Minibinder design against a bacterial solute-binding protein

The starting design is a 94-residue minibinder, and its target is a bacterial solute-binding protein family 3/N-terminal domain-containing protein.

Target: MELMPKKGNGILYATLMLFVLLGMYGLRRCAVDNNHSSAEIRPSGADTIDVAIEYTPLVCYTYGDTLGGLHYDMLRDIASRHGLVVKFHPVTSFEKSLPLIHDSIVDLLVADLPMTAEFRQRYRFLEPVVVDRQVLVQLRDSVKGHGAVRNPLDLGGDTIWIAAGSSVESRIKSLGREIGDTIYVKSESDYGPEQLAIMTALGEIQGAVISRRVAQEIAGDYPQLDVVTEVSFNQFQSWISAHRYSALADSLDSWIKSYKGTPDYDNLLKRYGAF

Starting design: MTPLDYRRYDYKIMAEILKAKKAGKAPDAAVRKIAKMIYSMPGSMLSLKIEKLLAKKYGIKPGKYTLKDIIKLLKELLSDDSSGFSLNFSNLDD

The predicted pose of the binder on its target:
């Protein structure tokens, strides 16, 4: 680790200076954006909007030296149709986006968020952009000793994995109460929905309940998976406006609704397997 | 390469990591295979996470890491005593 020759001393100073400059740039950008963000996004023409966007595979994803993703592409297309320039502020979690919203740094949050009653009370959810469901991921019936579950009420006594913090836990617990049996729920913060599907395909766990979109994408490479049994009702995925009452938020609602009626929306869903 | 192609490649890497973690102590061959897969697909979400970890743990600049750097990191992360290497994308910058 300490392999820094005399040239390495110069590299060390350059590295430290870079980190200091990056830190100062980040602090300056934050302070400047707070003080001047409304000026750069001078919305007298609504020409520029600031968007917090979550880095997750279904929202915004790196590939090569570019960005993509269902929500990312959708917002860019909608904004382009209406003459808006989008400034993206990437975040890695919902909690990291909250200061941006509360400090008026961003106008819009684009993320894969839980649609809870608490969140609906606190934030304005725009017209839903996509609909999803939670499905059971399990091995196919073709295994003679392992019948696939088709009715969630038949999960009594089974161990089912979920992503840590998933809202579907309450749904599974309710199912257990309905059948008068325990459905054992397991999770680990180190395993997201994608890993749970792969673990099921590898025979490491009995099954998981995850997003249908994730399940179907993984099942494309793991034909042994059965992903058809739905566990939840429709889960609407919406963007959050930073302002409950604004002309921008009203326009975005209308533009999303109009966009969903176009062939480009259908083509976008097909490209990302979100049909 | 499409966004889907990058995600499917990351899923293959995840599968290899999960297999190695099941053994409790990842074999050197598995670690080298995983490291080569990560090194071969710069710009994926997993490669980005590895790049951030290399910077955080070893002070290596983004884009300046080598295959040996990834192997060293993976040996630490996949050891029996590792304190949690998260594959959850929501923990990308942790």
């Amino acid at each position: 680790m300490e392999l820094m020759p005399k040239k390495g001393n110069g590299i060390l100073y350059a590295t430290l200076m870079l980190f200091v400059l990056l830190g100062m740039y980040g602090l300056r950008r934050c302070a400047v954006d707070n003080n001047h963000s409304s000026a750069e996004i001078r919305p007298s023409g609504a020409d520029t909007i600031d968007v917090a966007i979550e880095y997750t595979p279904l929202v915004c994803y790196t590939y090569g030296d570019t960005l993509g993703g269902l929500h990312y592409d959708m917002l860019r297309d909608i904004a382009s149709r209406h003459g808006l320039v989008v400034k993206f502020h990437p975040v890695t979690s919902f909690e990291k986006s909250l200061p941006l919203i509360h400090d008026s740094i961003v106008d819009l949050l684009v993320a894969d968020l839980p649609m809870t009653a608490e969140f609906r009370q606190r934030y304005r959810f725009l017209e839903p952009v996509v609909v999803d469901r939670q499905v059971l991921v399990q091995l196919r019936d073709s295994v003679k000793g392992h019948g696939a579950v088709r009715n969630p009420l038949d999960l009594g006594g089974d161990t089912i994995w979920i992503a840590a913090g998933s809202s579907v836990e309450s749904r599974i617990k309710s199912l257990g109460r309905e059948i008068g049996d325990t459905i054992y729920v397991k999770s680990e913060s180190d395993y997201g929905p994608e890993q749970l599907a792969i673990m099921t395909a590898l025979g490491e766990i009995q099954g998981a309940v995850i997003s249908r979109r994730v399940a179907q994408e993984i099942a494309g490479d793991y034909p042994q998976l059965d992903v058809v049994t739905e566990v939840s009702f429709n889960q609407f995925q919406s963007w959050i406006s930073a302002h409950r009452y604004s002309a921008l938020a009203d326009s975005l609602d209308s533009w999303i609704k109009s966009y969903k009626g176009t062939p480009d929306y259908d083509n976008l869903l097909k490209r990302y397997g979100a049909f | 390469m499409t966004p889907l192609d990058y995600r499917r490649y990351d899923y293959k890497i995840m599968a290899e990591i999960l297999k190695a973690k099941k053994a409790g102590k990842a074999p050197d061959a598995a670690v080298r295979k995983i490291a080569k897969m990560i090194y071969s697909m710069p710009g994926s979400m997993l490669s980005l996470k590895i790049e951030k970890l290399l910077a955080k743990k070893y002070g290596i600049k983004p884009g300046k890491y080598t295959l040996k750097d990834i192997i060293k990191l993976l040996k630490e992360l996949l050891s029996d005593d590792s304190s949690g290497f998260s594959l959850n994308f929501s923990n990308l910058d942790d």

The binder's first helix runs from target Y61 and Y63 across a helical surface that includes Q195, I198, L202 and E217. Its third helix touches target Y61, and its tail lies along the target's S189–G192 loop. Nothing here is measured: all structures and effects on binding come from computation. Each variant makes swaps in the binder and is compared with the current lead, initially the starting design.

Variant 1. The swaps are S to N at position 86, which rests on target D190, and N to R at position 88, which hydrogen-bonds to the backbone of target S189 and D190. The variant underperforms in silico. R88 lies against the loop without either bond, and N86 only grazes it, so the tail may be less firmly anchored.

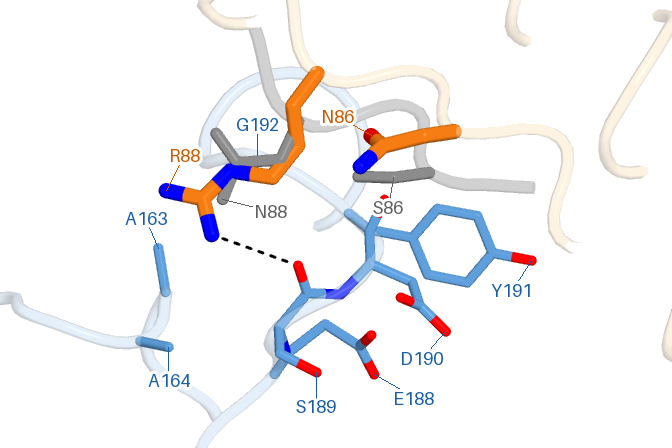
The swaps at 86 and 88 near target S189–G192, with old side chains gray, new ones orange and target residues blue. Throughout, dashed lines are the polar contacts of just the one model drawn; some don't hold up in repeat predictions, and the text doesn't count them.

Variant 2. S to N at position 86, against target D190, is now made alone. This is expected to hurt. N86 keeps the contact, but binder N88 loses both hydrogen bonds, suggesting that a larger side chain here disturbs the tail's pairing with the loop.

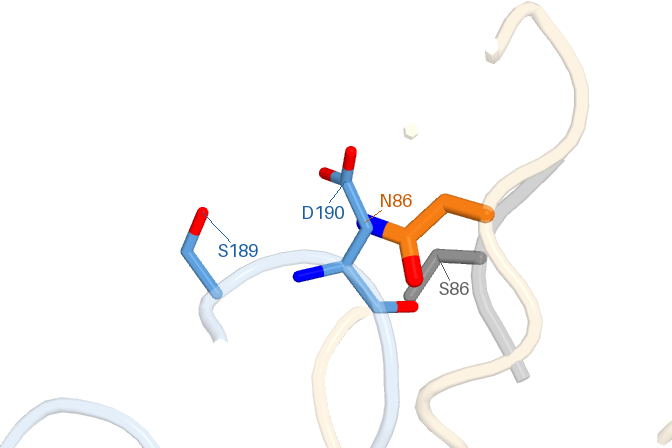
S to N at position 86, beside target S189 and D190.

Variant 3. A to D at position 15 is paired with Y to N at position 58. A15 grazes target I198, L202 and Y222, while Y58 has no consistent target contact. The pair is far inferior by the score, and the binder cannot be reliably placed. A charge facing that hydrophobic patch is plausibly costly, though losing Y58 could also unsettle the binder's fold.

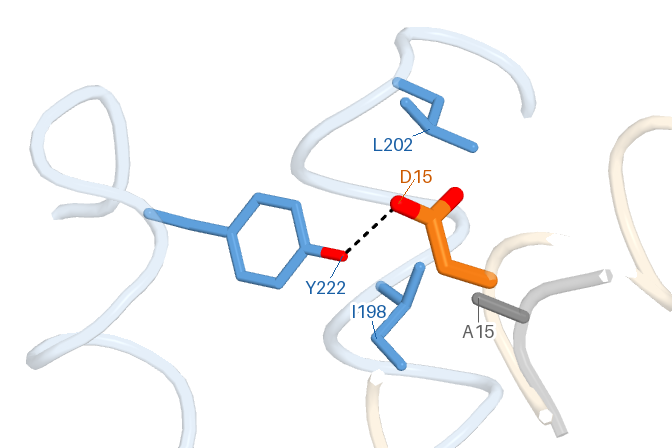
A to D at position 15, with target I198, L202 and Y222.

Variant 4. The swaps are Y to G at position 6, M to L at position 14 and G to V at position 43. Y6 touches target Y63 and G64, M14 meets target Q195 and I198, and G43 skims target T62–G64. Binding is predicted to be much weaker. No dependable complex emerges, and this variant alone cannot identify the cause.

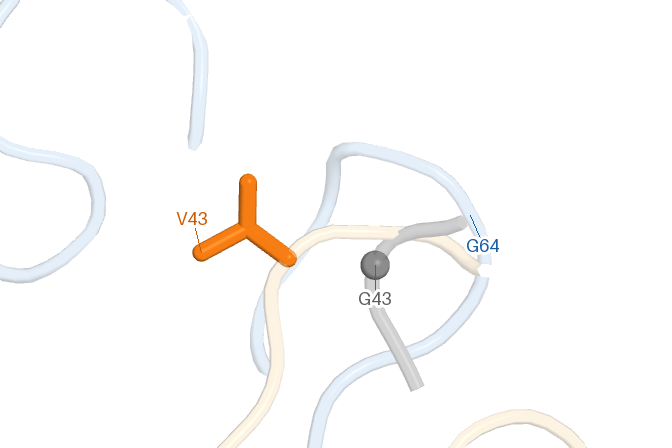
G to V at position 43, next to target G64.

Variant 5. M to F at position 1, largely clear of the target, accompanies R to N at position 7, which lies on target P57 and Y61 and forms a salt bridge with target E217. The variant underperforms badly in silico, leaving its placement uncertain. Short, neutral asparagine cannot replace the salt bridge, a likely but unisolated cause.

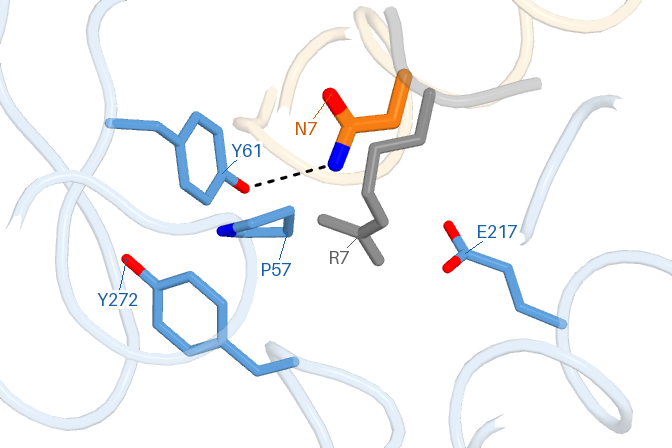
R to N at position 7, among target P57, Y61, E217 and Y272.

Variant 6. The swaps are L to V at position 18, set against target Y191, Q195, I198 and M199, and K to I at position 22, against target E204. The result is about level by the score, and the current lead stays. V18 touches target Q195, M199 and L202, and I22 still meets E204, so this end of the helix seems to tolerate some repacking.

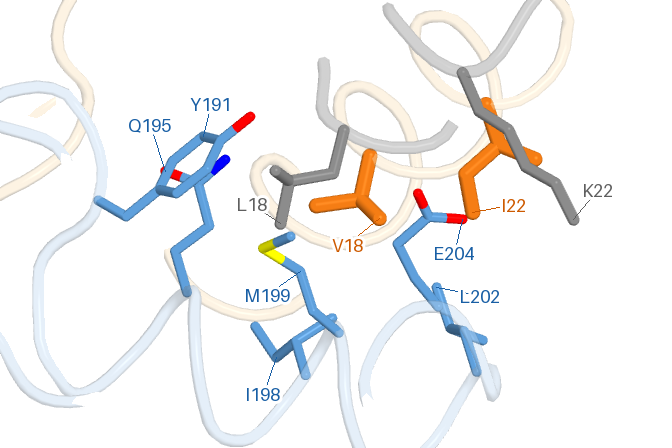
The swaps at 18 and 22, near target Q195, M199, L202 and E204.

Variant 7. The swaps are Y to I at position 11, K to S at position 22 and G to S at position 43. Y11 contacts target E194, E217 and I218, hydrogen-bonding to E217; K22 touches target E204; G43 skims target T62–G64. The variant is predicted to bind more tightly and becomes the current lead. I11 keeps only the hydrophobic contact with I218, S22 hydrogen-bonds to E204, and S43 pairs backbone to backbone with G64. Binder R7 also reaches target E194, and binder L4 moves onto target R271 and Y272. The new bonds may outweigh the lost one, but no single swap can be credited.

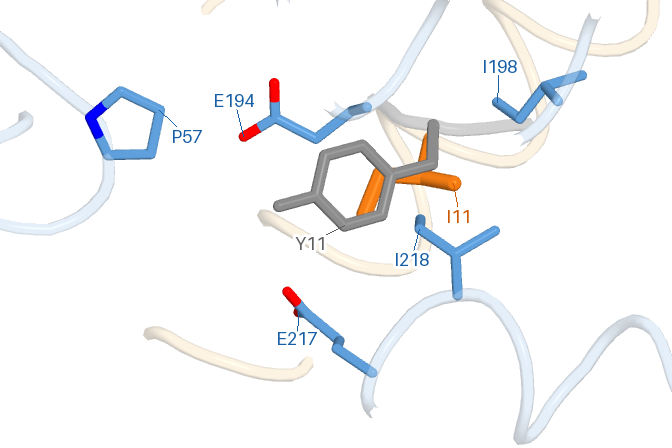
Y to I at position 11, with target E194, E217 and I218.

Variant 8. The only swap is M to L at position 14, which now touches just target Q195. It outperforms in silico and is carried forward. L14 spans target E194, Q195 and I198; branched leucine probably fills this spot more snugly than flexible methionine.

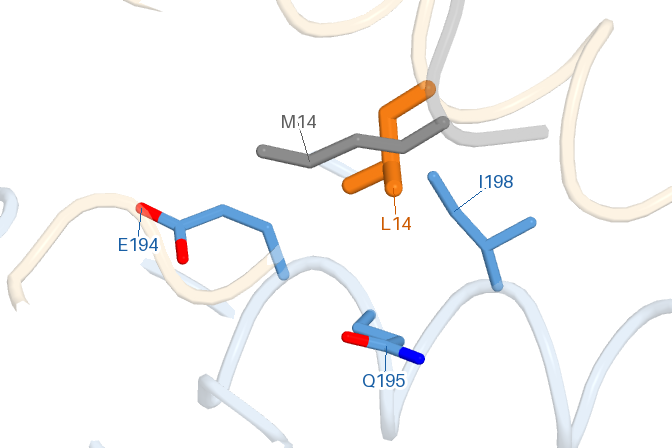
M to L at position 14, against target E194, Q195 and I198.

Variant 9. S to R at position 86 replaces the serine resting on target D190. This is expected to hurt greatly, and no reliable binding position is found. Despite the acidic neighbor, size seems to matter more than charge, consistent with the asparagine result.

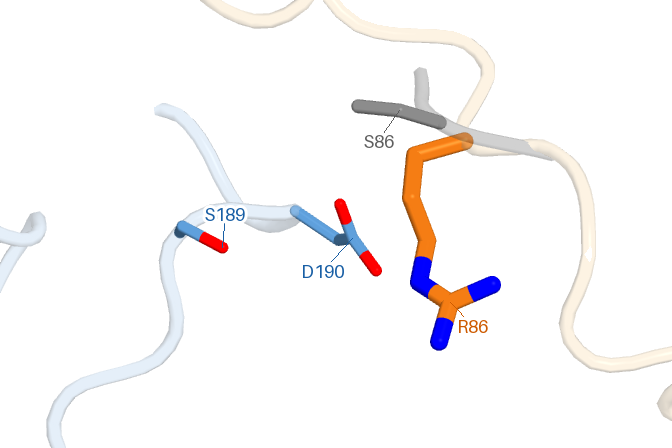
S to R at position 86, overlaid on the earlier design's pose beside target S189 and D190.

Variant 10. The swaps are M to I at position 45, L to F at position 48 and L to S at position 92. M45 lies on target Y61, L48 grazes target G64, and L92 brushes target Y55 and T62. Together they are inferior by the score. I45 adds target P57, F48 only brushes Y61, and S92 has no lasting contact. The binder shifts and its S43 loses the backbone bond to G64, which may explain the decline.

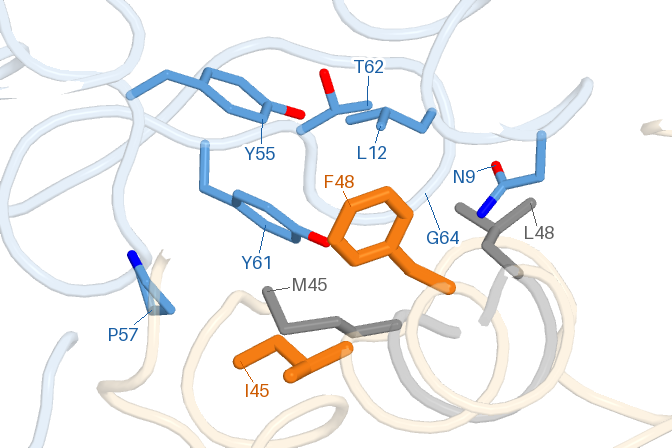
The swaps at 45 and 48, near target P57, Y61, T62 and G64.

Variant 11. Y to G at position 6, on target Y63, comes with F to M at position 89, on target E194. The pair is superior by the score and joins the current lead. G6 hardly reaches Y63 and M89 has no regular contact, while binder M1 gains Y63 and binder P3 gains target L67. Removing bulk may let the helix tip settle, though the contacts explain little. Valine at 43 now looks the likeliest problem in variant 4, whose other swaps both succeed in later backgrounds.

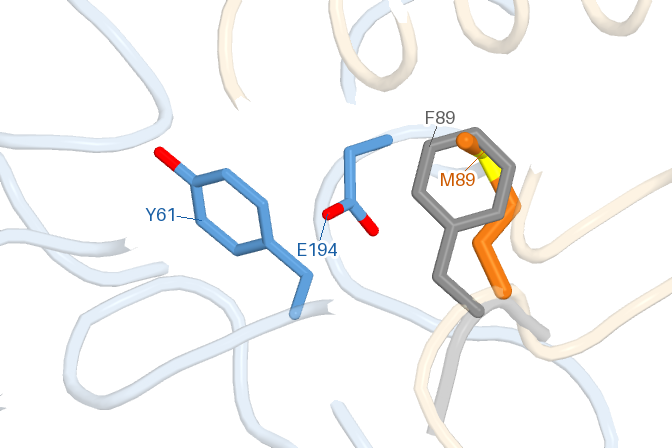
F to M at position 89, with target Y61 and E194.

Variant 12. The swaps are L to F at position 18, M to H at position 45 and F to A at position 85. L18 sits on target Q195, I198 and M199, M45 on target Y55, Y61 and T62, and F85 grazes target Y191 and Q195. Much weaker binding is predicted. F18 trades I198 for Y191, H45 hydrogen-bonds to T62 but leaves both tyrosines, and A85 just skims target D190. The binder shifts, and its S86 and N88 lose packing against D190. One new hydrogen bond apparently cannot offset these losses.

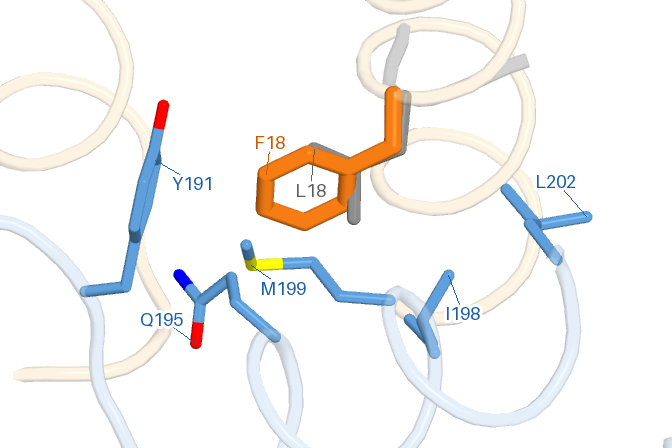
L to F at position 18, among target Y191, Q195, I198 and M199.

Variant 13. P to F at position 3 and L to W at position 4 replace residues touching, respectively, target Y61, Y63 and T66–G68, and target R271 and Y272. The variant underperforms by a wide margin in silico. W4 keeps its partners, but F3 leaves Y63, T66 and L67 for target G69 and Y272. The binder is displaced, perhaps because the rings crowd the helix tip.

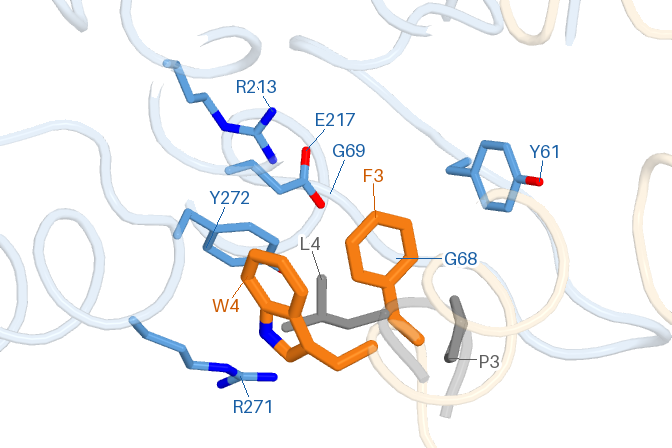
The swaps at 3 and 4, near target Y61, G68, R271 and Y272.

Variant 14. The swaps are L to F at position 18, on target Q195, I198 and M199; L to D at position 48, grazing target T62; and S to T at position 90, grazing target Y55–P57. The set is far inferior by the score, with no trustworthy docking. F18 again accompanies a large decline, but a charge at 48 could also disrupt the binder's packing.

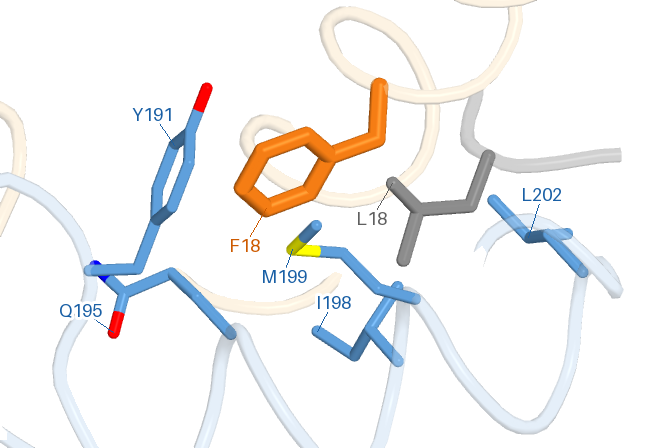
L to F at position 18, with target Q195, I198, M199 and L202.

Variant 15. P to A at position 3, on target Y61, Y63 and T66–G68, is combined with D to N at position 93, which hydrogen-bonds to target T92. Predicted binding is essentially unchanged, and neither swap is kept. A3 touches target Y61 and T62, and N93 moves to target Y55. Neither the proline nor that bond appears essential.

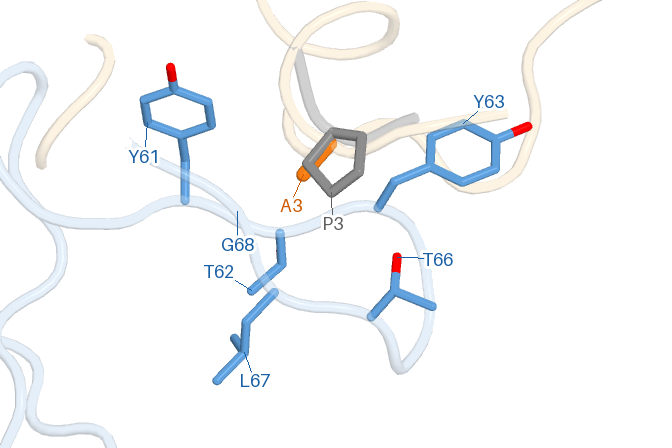
P to A at position 3, beside target Y61–Y63 and T66–G68.

Variant 16. The swaps are L to P at position 14, on target E194, Q195 and I198, and L to A at position 92, on target Y55. They are expected to hurt severely, and the binder has no convincing placement. Proline probably breaks the main contact helix, although alanine's shorter reach may contribute.

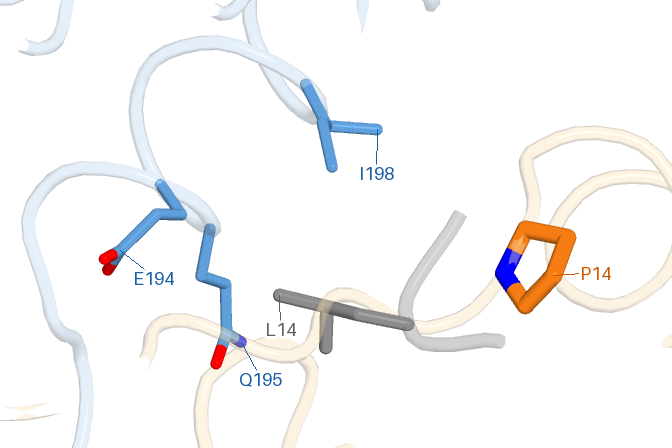
L to P at position 14, overlaid on the earlier design's pose with target E194, Q195 and I198.

Variant 17. L to I at position 18, on target Q195, I198 and M199, comes with K to N at position 19, on target L202. The variant is predicted to bind more weakly. I18 keeps its partners and adds L202, but N19 scarcely reaches it and the binder shifts. Lysine's long aliphatic stem may be the missing support.

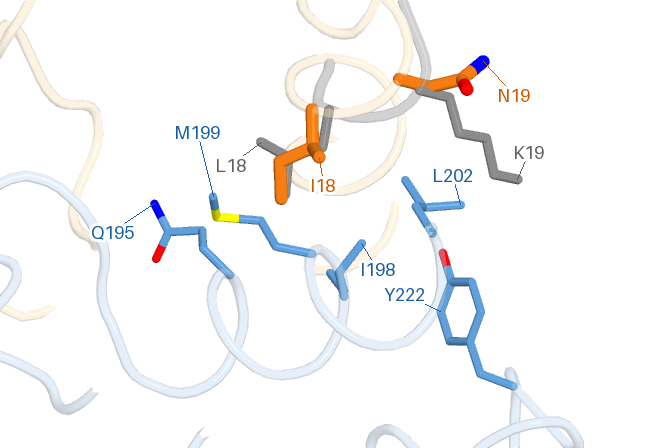
The swaps at 18 and 19, near target Q195, I198, M199 and L202.

The best design is variant 11, far superior to the start by the score and with a confidently predicted interface. It carries G6, I11, L14, S22, S43 and M89.

Final design: MTPLDGRRYDIKILAEILKAKSAGKAPDAAVRKIAKMIYSMPSSMLSLKIEKLLAKKYGIKPGKYTLKDIIKLLKELLSDDSSGFSLNMSNLDD

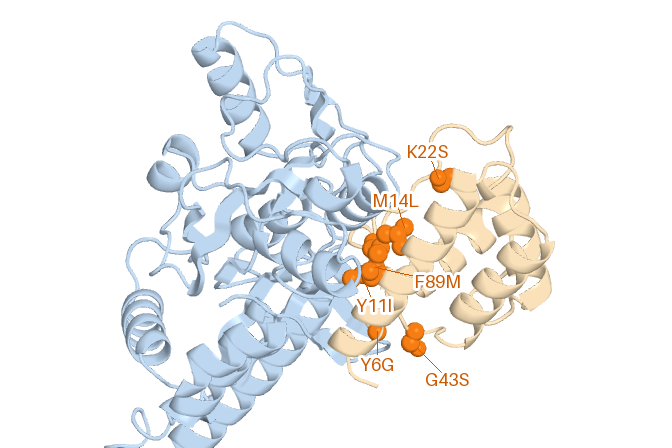
The final complex, with the target pale blue, the binder pale orange and side chains that differ from the start as orange spheres.

The predictions favor a helix with aliphatic side chains at binder positions 11, 14 and 18, covering target I218, I198, Q195 and M199, with small A15 and long K19 alongside. Polar anchors flank this patch: binder R7 forms salt bridges with target E194 and E217, and binder S22 hydrogen-bonds to target E204. At the target's Y61–G64 stretch, they favor a small residue at binder position 3, serine at 43 for backbone pairing and methionine at 45. In the tail, they favor small S86 and the backbone pairing of N88 with target D190.

They disfavor larger residues at binder position 86. Less certainly, since these swaps come only in combination, they argue against aromatic rings at 3, 4 and 18, acidic residues at 15 and 48, proline at 14, valine at 43 and loss of the arginine at 7.